# A nanobody against a NADAR domain protein

The target is a NADAR domain-containing protein from Bacillales, and the sequence shown may be one domain of it. Its site combines helices, strands and loops, including a hydrophobic stretch near the C-terminus.

Target sequence: MAPGFPIFIGDIKIRTSEALYQACRFPHLPDVQRAIIREASPMTAKMKSKPHCRHSRADWDDVRIKIMRWCLRIKLFQNWTTFAVELERTEDFPIVEESHKDSFWGAIPDEDNHLYGTNALGRLLMELREEARNIHEESVVINTPNLEQFLLFGEPIPRITCRLKQQPSVVKSKSEKSDIEQIFLFEE

Starting nanobody (VHH): QVQLVESGGGLVQTGDSLRLSCAASGRTFSDYLMGWFRQAPGKERELVAAISRSGKLTYYADFAKGRFTISRDNAKNMLYLRMSSLKPEDTAVYYCAAVRSRLFVGSPRMFDYWGQGTQVTVSS

Co-folded model of the target and the binder:
């Protein structure tokens, strides 16, 4: 995900959906969450998360798709006039995250150029693309995932209401649009 | 920035083969998703083929499958399209295109940088 799409949980500004996703691994460790959230890029957010992976919430592998979907929906609806436009640029084409080593969030080419892996991010982005096309309301409510211990900095994360038609339109510059690589946290 | 210059177009006969080349200038060619597109007179521009940053993922339009091959050489900053079994319906201006993206998507609307085009004309 490109860093040009900030998100907000209450008054907390989070520069990337990756940072929010990584912070959600550690509902019981507010200081780890703070270190992750302050990072401006997806790569550095993942790097700050990585030393703490053994302390992830116990059900992480069971809930991480659900959490990523929630993060991406916040990104979409809080950046409606920009991120929804970027999603529509993909039209009806398949979206694939090519990865060197992550077979879950992306897909990995083998030596015969066959892909293996789930391509979970590509699949979620295609879901979001369809959701965006079907939204006709002026606002959307994003409920939290139904998870125990869904906390940010020790506090329960509230549901989020987004007003879609009141966000200012932002024309991304050429350098902002294409310069930022999206880096996924890969869990083994 | 990346600047793209196509070459290799021309007039050929039905059944012939052609190889199009696209020279990219600028740094970090390997960061770009690349594609070939074409536009026939009076028609909208359409995807021919797309290739991922690594060169390992490719996507082809239905009309190109089995006849065209996209490839790239990241050491030489070159993109190629080998076209075989050419038909008069393949007559078009062919464009090289690029976008800096980790996502592999063949949509023409994704692409930010375009070459000037090279004409391919296939006579019956």
């Amino acid at each position: 995900m490109a860093p040009g799409f900030p998100i907000f949980i209450g008054d907390i500004k989070i520069r990337t959906s990756e940072a929010l996703y990584q912070a959600c691994r550690f509902p019981h460790l507010p200081d780890v969450q703070r270190a992750i959230i302050r990072e401006a890029s997806p790569m550095t957010a993942k790097m700050k998360s990585k030393p703490h992976c053994r302390h992830s919430r116990a059900d992480w592998d069971d809930v991480r798709i659900k959490i990523m979907r929630w993060c991406l929906r916040i990104k979409l609806f809080q950046n409606w006039t920009t991120f929804a436009v970027e999603l529509e640029r993909t039209e009806d084409f398949p979206i694939v995250e090519e990865s060197h080593k992550d077979s879950f969030w992306g897909a990995i080419p083998d030596e015969d150029n066959h892909l293996y892996g789930t391509n979970a991010l590509g699949r979620l982005l295609m879901e979001l693309r369809e959701e965006a096309r079907n939204i006709h309301e002026e606002s959307v409510v994003i409920n939290t995932p139904n998870l125990e211990q869904f906390l940010l900095f020790g506090e329960p994360i509230p549901r989020i209401t987004c007003r879609l038609k009141q966000q200012p339109s932002v024309v991304k510059s050429k350098s902002e649009k294409s310069d930022i690589e999206q880096i996924f946290l890969f869990e083994e | 920035q990346v600047q793209l210059v196509e070459s290799g177009g021309g007039l050929v006969q039905t059944g012939d083969s052609l190889r199009l080349s696209c020279a990219a200038s600028g740094r970090t060619f390997s960061d770009y998703l690349m594609g070939w597109f074409r536009q026939a007179p009076g028609k909208e521009r359409e995807l021919v083929a797309a290739i991922s940053r690594s060169g390992k993922l490719t996507y082809y339009a239905d009309f190109a499958k089995g006849r065209f091959t996209i490839s790239r050489d990241n050491a030489k900053n070159m993109l190629y399209l080998r076209m075989s079994s050419l038909k008069p319906e393949d007559t078009a201006v062919y464009y090289c295109a690029a976008v800096r993206s980790r996502l592999f998507v063949g949509s023409p609307r994704m692409f930010d940088y375009w070459g000037q085009g090279t004409q391919v004309t296939v006579s019956s």

All structures and outcomes here are computed predictions, and none comes from an experiment. Residues are numbered sequentially along each chain, not by an antibody scheme. Substitutions are made in the parent sequence, meaning the best nanobody so far.

## CDR3 and the target's Arg89–Glu98 segment

How does R102L/M110E affect binding?

Result: Predicted binding is far weaker. In the parent sequence, binder Arg102 only grazes the target, while Met110 rests against target Arg89 and Thr90 and hydrogen-bonds to Arg89 through its backbone. The design has no reliable pose. Placing a charge in methionine's packing site is a plausible cause, but neither substitution is tested alone.

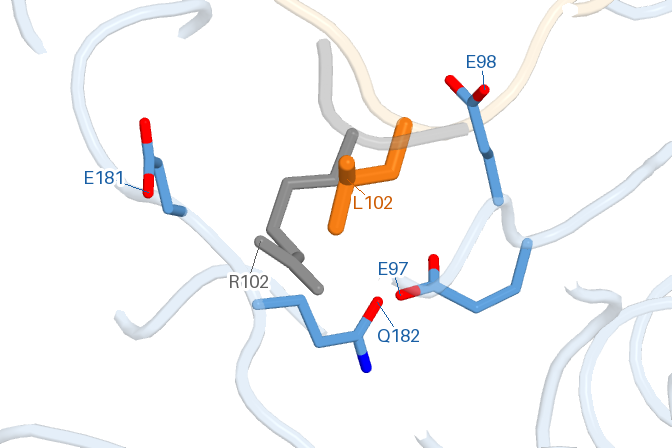
R102L overlaid on the parent pose, with the old side chain gray, the new one orange and target Glu97, Glu98, Glu181 and Gln182 blue. In every panel, a dashed line is a polar contact in that particular model; the description keeps to bonds found in a majority of the models.

What follows from F104V/P108Y?

Result: The design is predicted to bind much worse. Binder Phe104 originally shares a backbone hydrogen bond with target Val96, and Pro108 lies against target Phe93. No dependable pose emerges after the change. Valine's branching might disturb the backbone pairing, or tyrosine might fit poorly beside Phe93.

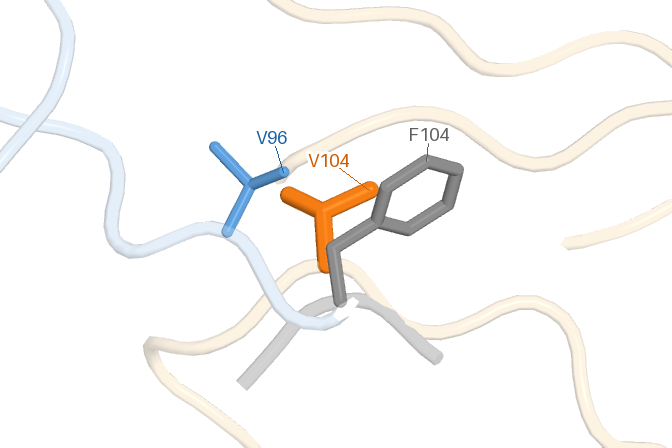
F104V beside target Val96.

How does G106F/M110K compare with the parent sequence?

Result: Predicted affinity is far lower. Binder Gly106, which just reaches target Phe93, gains a large ring, and position 110 again takes a charge. The nanobody cannot be placed with confidence. Both charges at 110 now accompany large losses, suggesting a preference for a nonpolar side chain, although crowding at 106 could contribute.

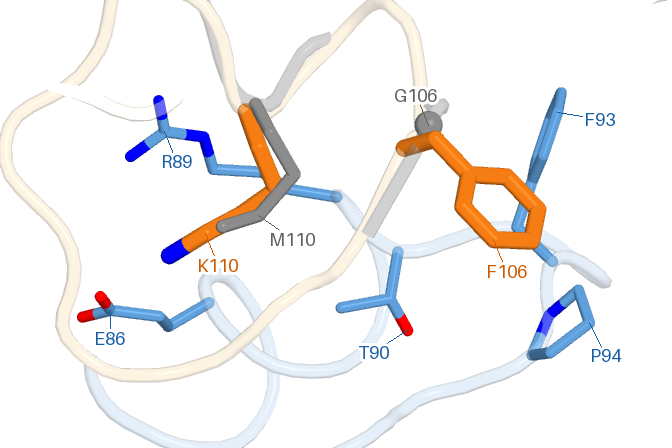
G106F/M110K overlaid on the parent pose, near target Arg89, Thr90 and Phe93.

## Polar and hydrophobic contacts of CDR2 and CDR3

What does R53Y/D112Q do?

Result: The pair is predicted to be harmless, with no gain, and is not kept. In CDR2, Tyr53 leans on target Glu98, which arginine only brushed. In CDR3, neutral Gln112 gives up aspartate's salt bridges to target Arg89 and Lys177. The pose shifts, and binder Arg109 and Met110 lose their backbone hydrogen bonds to Arg89. The contacts do not clearly explain why these losses cost so little.

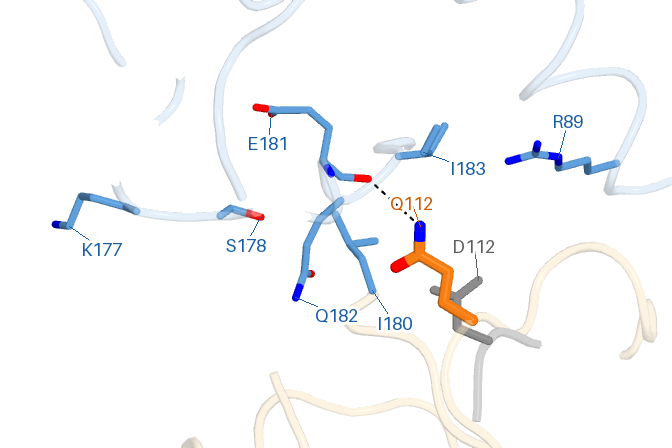
D112Q with target Arg89, Lys177, Glu181 and Gln182.

Does V99Y/L103I, in CDR3, change binding?

Result: Predicted binding is about the same, so the parent sequence stays. Neither valine nor tyrosine at 99 holds a lasting target contact. Ile103 keeps leucine's contacts with target Ile95, Glu97 and Leu125 and adds Phe186. This largely hydrophobic patch appears to accept either isomer in this setting.

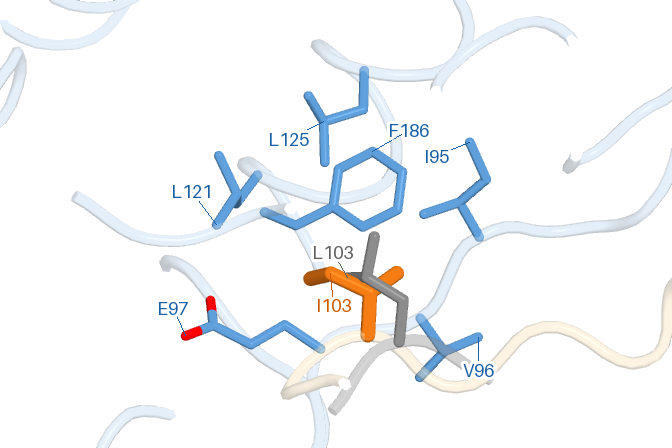
L103I among target Ile95, Glu97, Leu125 and Phe186.

What is the effect of S107K, also in CDR3?

Result: This substitution is predicted to destabilize the complex severely. Binder Ser107 nestles against target Thr90, Glu91 and Phe93, hydrogen-bonding to Glu91 and the backbone of Arg89. Lysine yields no trustworthy pose, probably because it is too long for a niche that suits a small hydroxyl group.

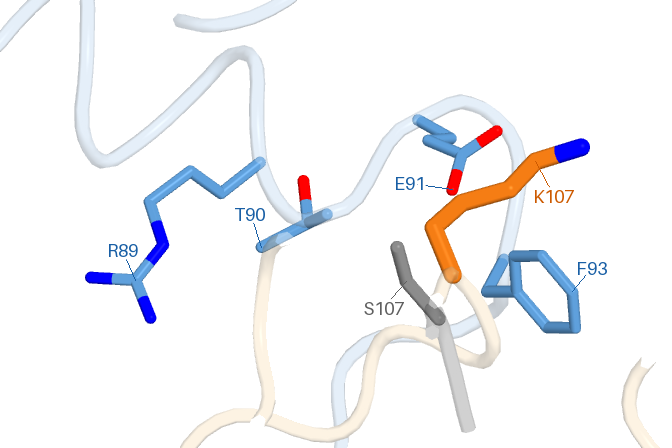
S107K overlaid on the parent pose, with target Arg89, Thr90, Glu91 and Phe93.

How does R53G/L103I fare?

Result: It is predicted to bind worse. Binder Gly53 loses arginine's faint contact with target Glu98, and Ile103 now meets target Glu97 and Phe186 but not Ile95 or Leu125. Since L103I is tolerated alongside V99Y, the cost may come from a more flexible CDR2 or from the combination.

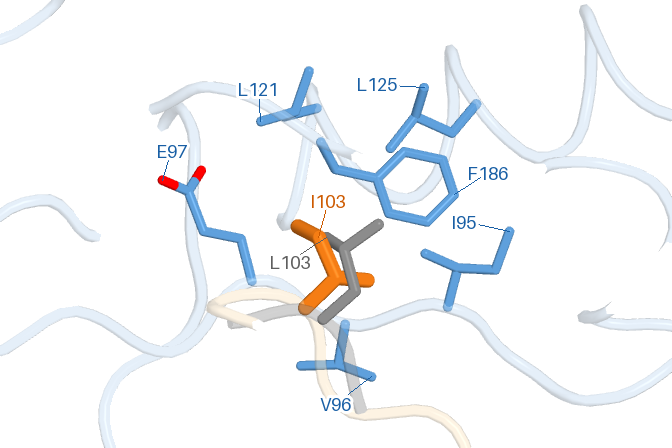
L103I with target Ile95, Glu97, Leu125 and Phe186.

What happens with L57V in CDR2?

Result: Predicted affinity is lower. Binder Leu57 spans target Glu98, Pro109 and Leu115, whereas valine keeps only a marginal contact with Glu98. Both side chains are hydrophobic, so the likely difference is reach.

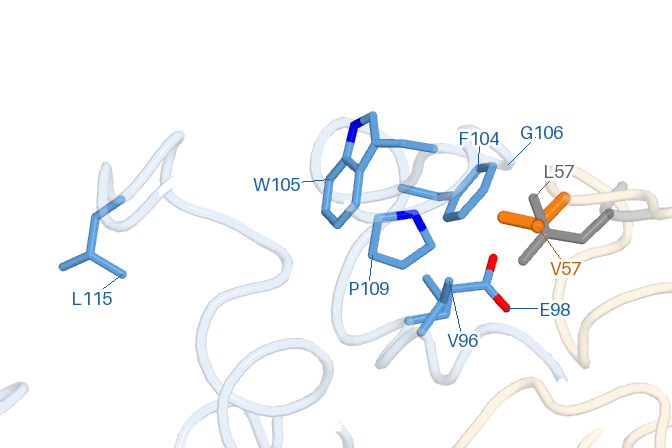
L57V near target Glu98, Pro109 and Leu115.

## Around target Glu91, Phe93 and Pro109

How does the complex respond to P108N in CDR3?

Result: The substitution is predicted to be helpful, and this design becomes the parent sequence. Binder Asn108 trades proline's contact with target Phe93 for a backbone hydrogen bond to target Glu91. Binder Arg109 gains a backbone bond to Glu91 too, though it stops packing against target Arg89, and Ser107 loses its own bond to Glu91. Removing proline frees a backbone NH and relaxes the loop, which may matter more than the new side chain.

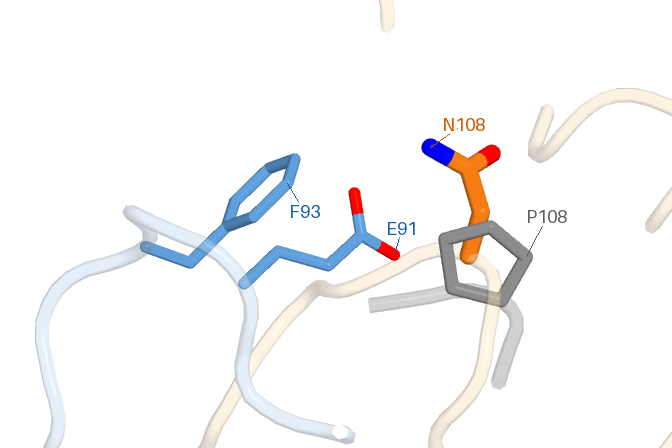
P108N beside target Glu91 and Phe93.

What does K56G/G106V do to this parent sequence?

Result: Predicted binding is stronger, and both substitutions are carried forward. In CDR2, Gly56 gives up lysine's packing against target Pro109, while Val106 in CDR3 only skims target Phe93, as glycine did. The gains lie elsewhere: binder Thr58 hydrogen-bonds to target Asn113, and binder Val99 and Arg100 meet target Leu185 and Phe184, respectively. Binder Tyr59 leaves Phe93, and Leu103 leaves target Leu125. The loops may settle differently, but neither substitution can be credited alone.

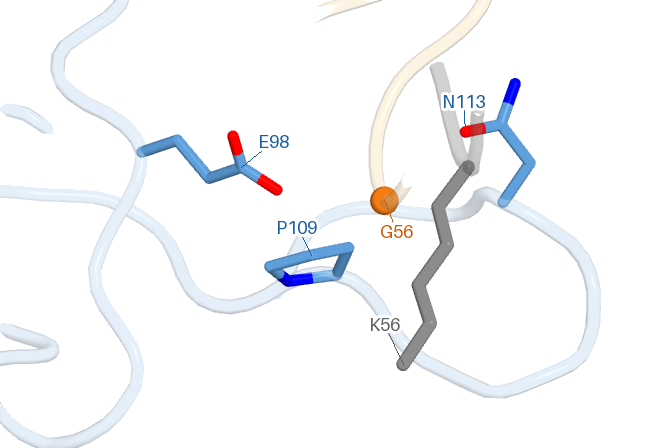
K56G with target Glu98, Pro109 and Asn113.

## The middle of CDR3 and the surrounding loops

What is the outcome of L103I/F104V?

Result: The pair is predicted to be very harmful. In the parent sequence, Leu103 contacts target Ile95, Glu97 and Phe186, next to the backbone bond between binder Phe104 and target Val96. No convincing pose remains. F104V has now appeared in two large losses, so the aromatic residue may help shape the loop for that bond.

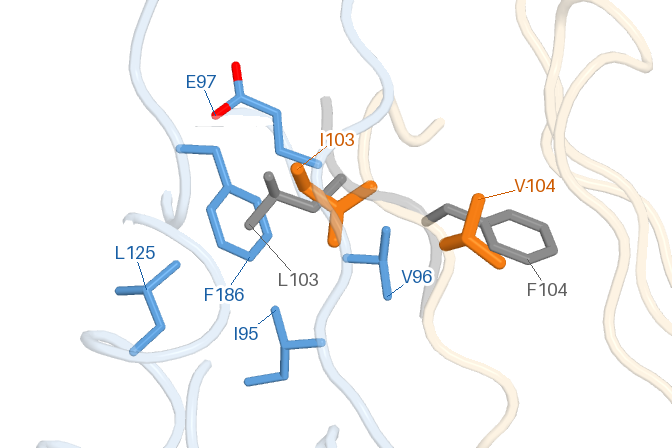
L103I/F104V with target Ile95, Val96, Glu97 and Phe186.

Does R27Q, in CDR1, make a difference?

Result: Predicted affinity is essentially unchanged, and the substitution is not kept. Binder Arg27 has no persistent target contact, and glutamine only brushes target Gln182, as fits a peripheral position.

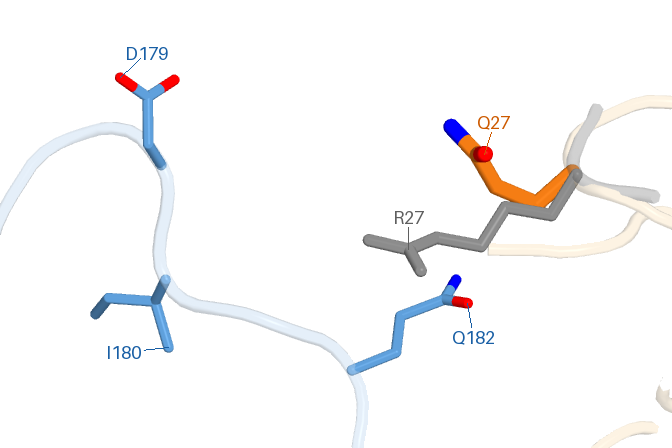
R27Q near target Asp179, Ile180 and Gln182.

How does L103M/N108R compare?

Result: This design is predicted to bind better and becomes the parent sequence. Binder Met103 keeps leucine's contacts and adds target Val96 and Leu125, perhaps because an unbranched, flexible chain follows the surface more closely. Binder Arg108 scarcely reaches target Glu91, and the backbone bonds from 108 and 109 to that residue disappear. Meanwhile, binder Arg102 gains a salt bridge to target Glu188, and Val106 settles against target Phe93. The two substitutions' contributions cannot be separated.

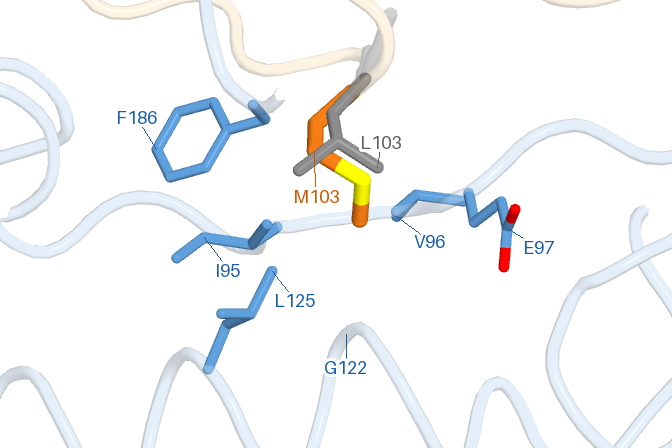
L103M among target Ile95, Val96, Glu97, Leu125 and Phe186.

What comes of S52Y/R109Y, spanning CDR2 and CDR3?

Result: The pair is predicted to destabilize the complex greatly. Binder Tyr109 preserves arginine's contacts with target Arg89 and Glu91, but Tyr52 replaces serine's hydrogen bond to target Glu98 with packing. The pose moves: binder Gly56 loses a backbone bond to Glu98, Leu57 leaves that residue, and Val99 leaves target Leu185. New packing by binder Tyr59 and Phe104 does not appear to compensate. Bulk at 52 is the likelier cause, though it is not tested alone.

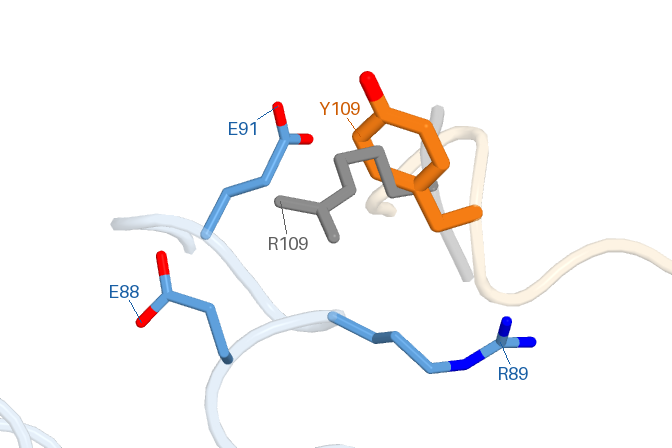
R109Y beside target Glu88, Arg89 and Glu91.

How does M103I/F104L affect the complex?

Result: Predicted binding is much weaker. The design replaces both binder Met103, with its broad packing, and Phe104, which pairs with target Val96, and it has no reliable pose. Leucine could in principle make the same backbone bond, so the contacts alone do not explain a need for phenylalanine. Losing methionine may also contribute.

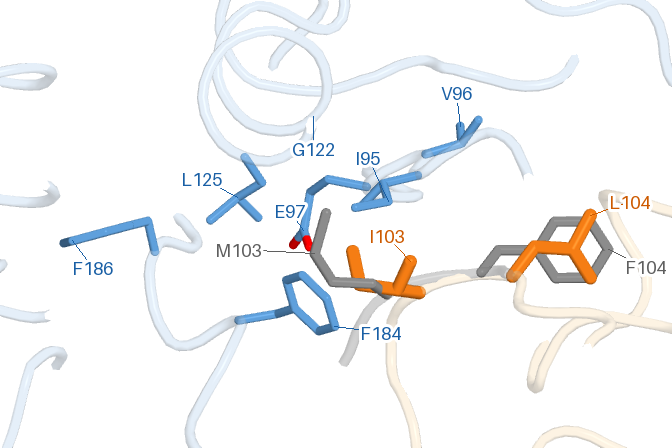
M103I/F104L with target Ile95, Val96, Leu125 and Phe186.

## The whole interface

The best design carries K56G/L103M/G106V/P108R. It is predicted to bind far better than the starting nanobody, and its interface is modelled with confidence.

Final sequence: QVQLVESGGGLVQTGDSLRLSCAASGRTFSDYLMGWFRQAPGKERELVAAISRSGGLTYYADFAKGRFTISRDNAKNMLYLRMSSLKPEDTAVYYCAAVRSRMFVVSRRMFDYWGQGTQVTVSS

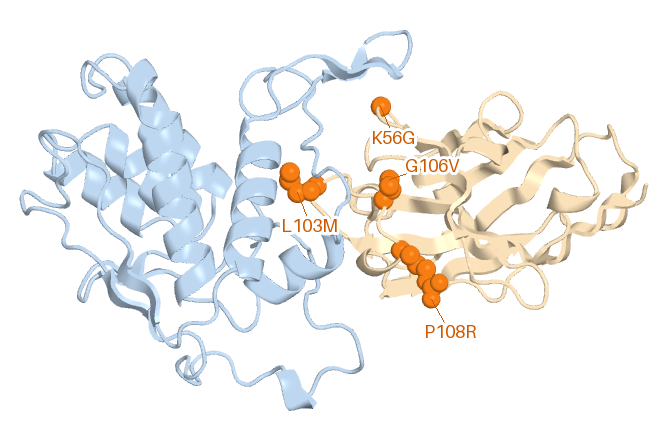
The final complex, with the target pale blue, the binder pale orange and side chains that differ from the start as orange spheres.

The predictions favor a CDR3 that follows the target from Arg89 to Glu97. This calls for a flexible hydrophobic side chain at binder position 103, phenylalanine at 104 with its backbone paired to target Val96, a small hydrogen-bonding serine at 107, and probably a nonpolar residue at 110. Binder Val99, Arg100 and Arg102 hold the target's C-terminal stretch through packing, backbone bonds and a salt bridge.

In CDR2, they favor small residues at 52, 54 and 56 that hydrogen-bond to target Glu98, and leucine's reach at 57. Replacing proline at 108 in CDR3 is also favored.

The clearest things to avoid are lysine at 107 and shortening Leu57 to valine, each tested alone. Paired substitutions also argue, less directly, against charge at 110, bulk at 52 and aliphatic replacements for Phe104.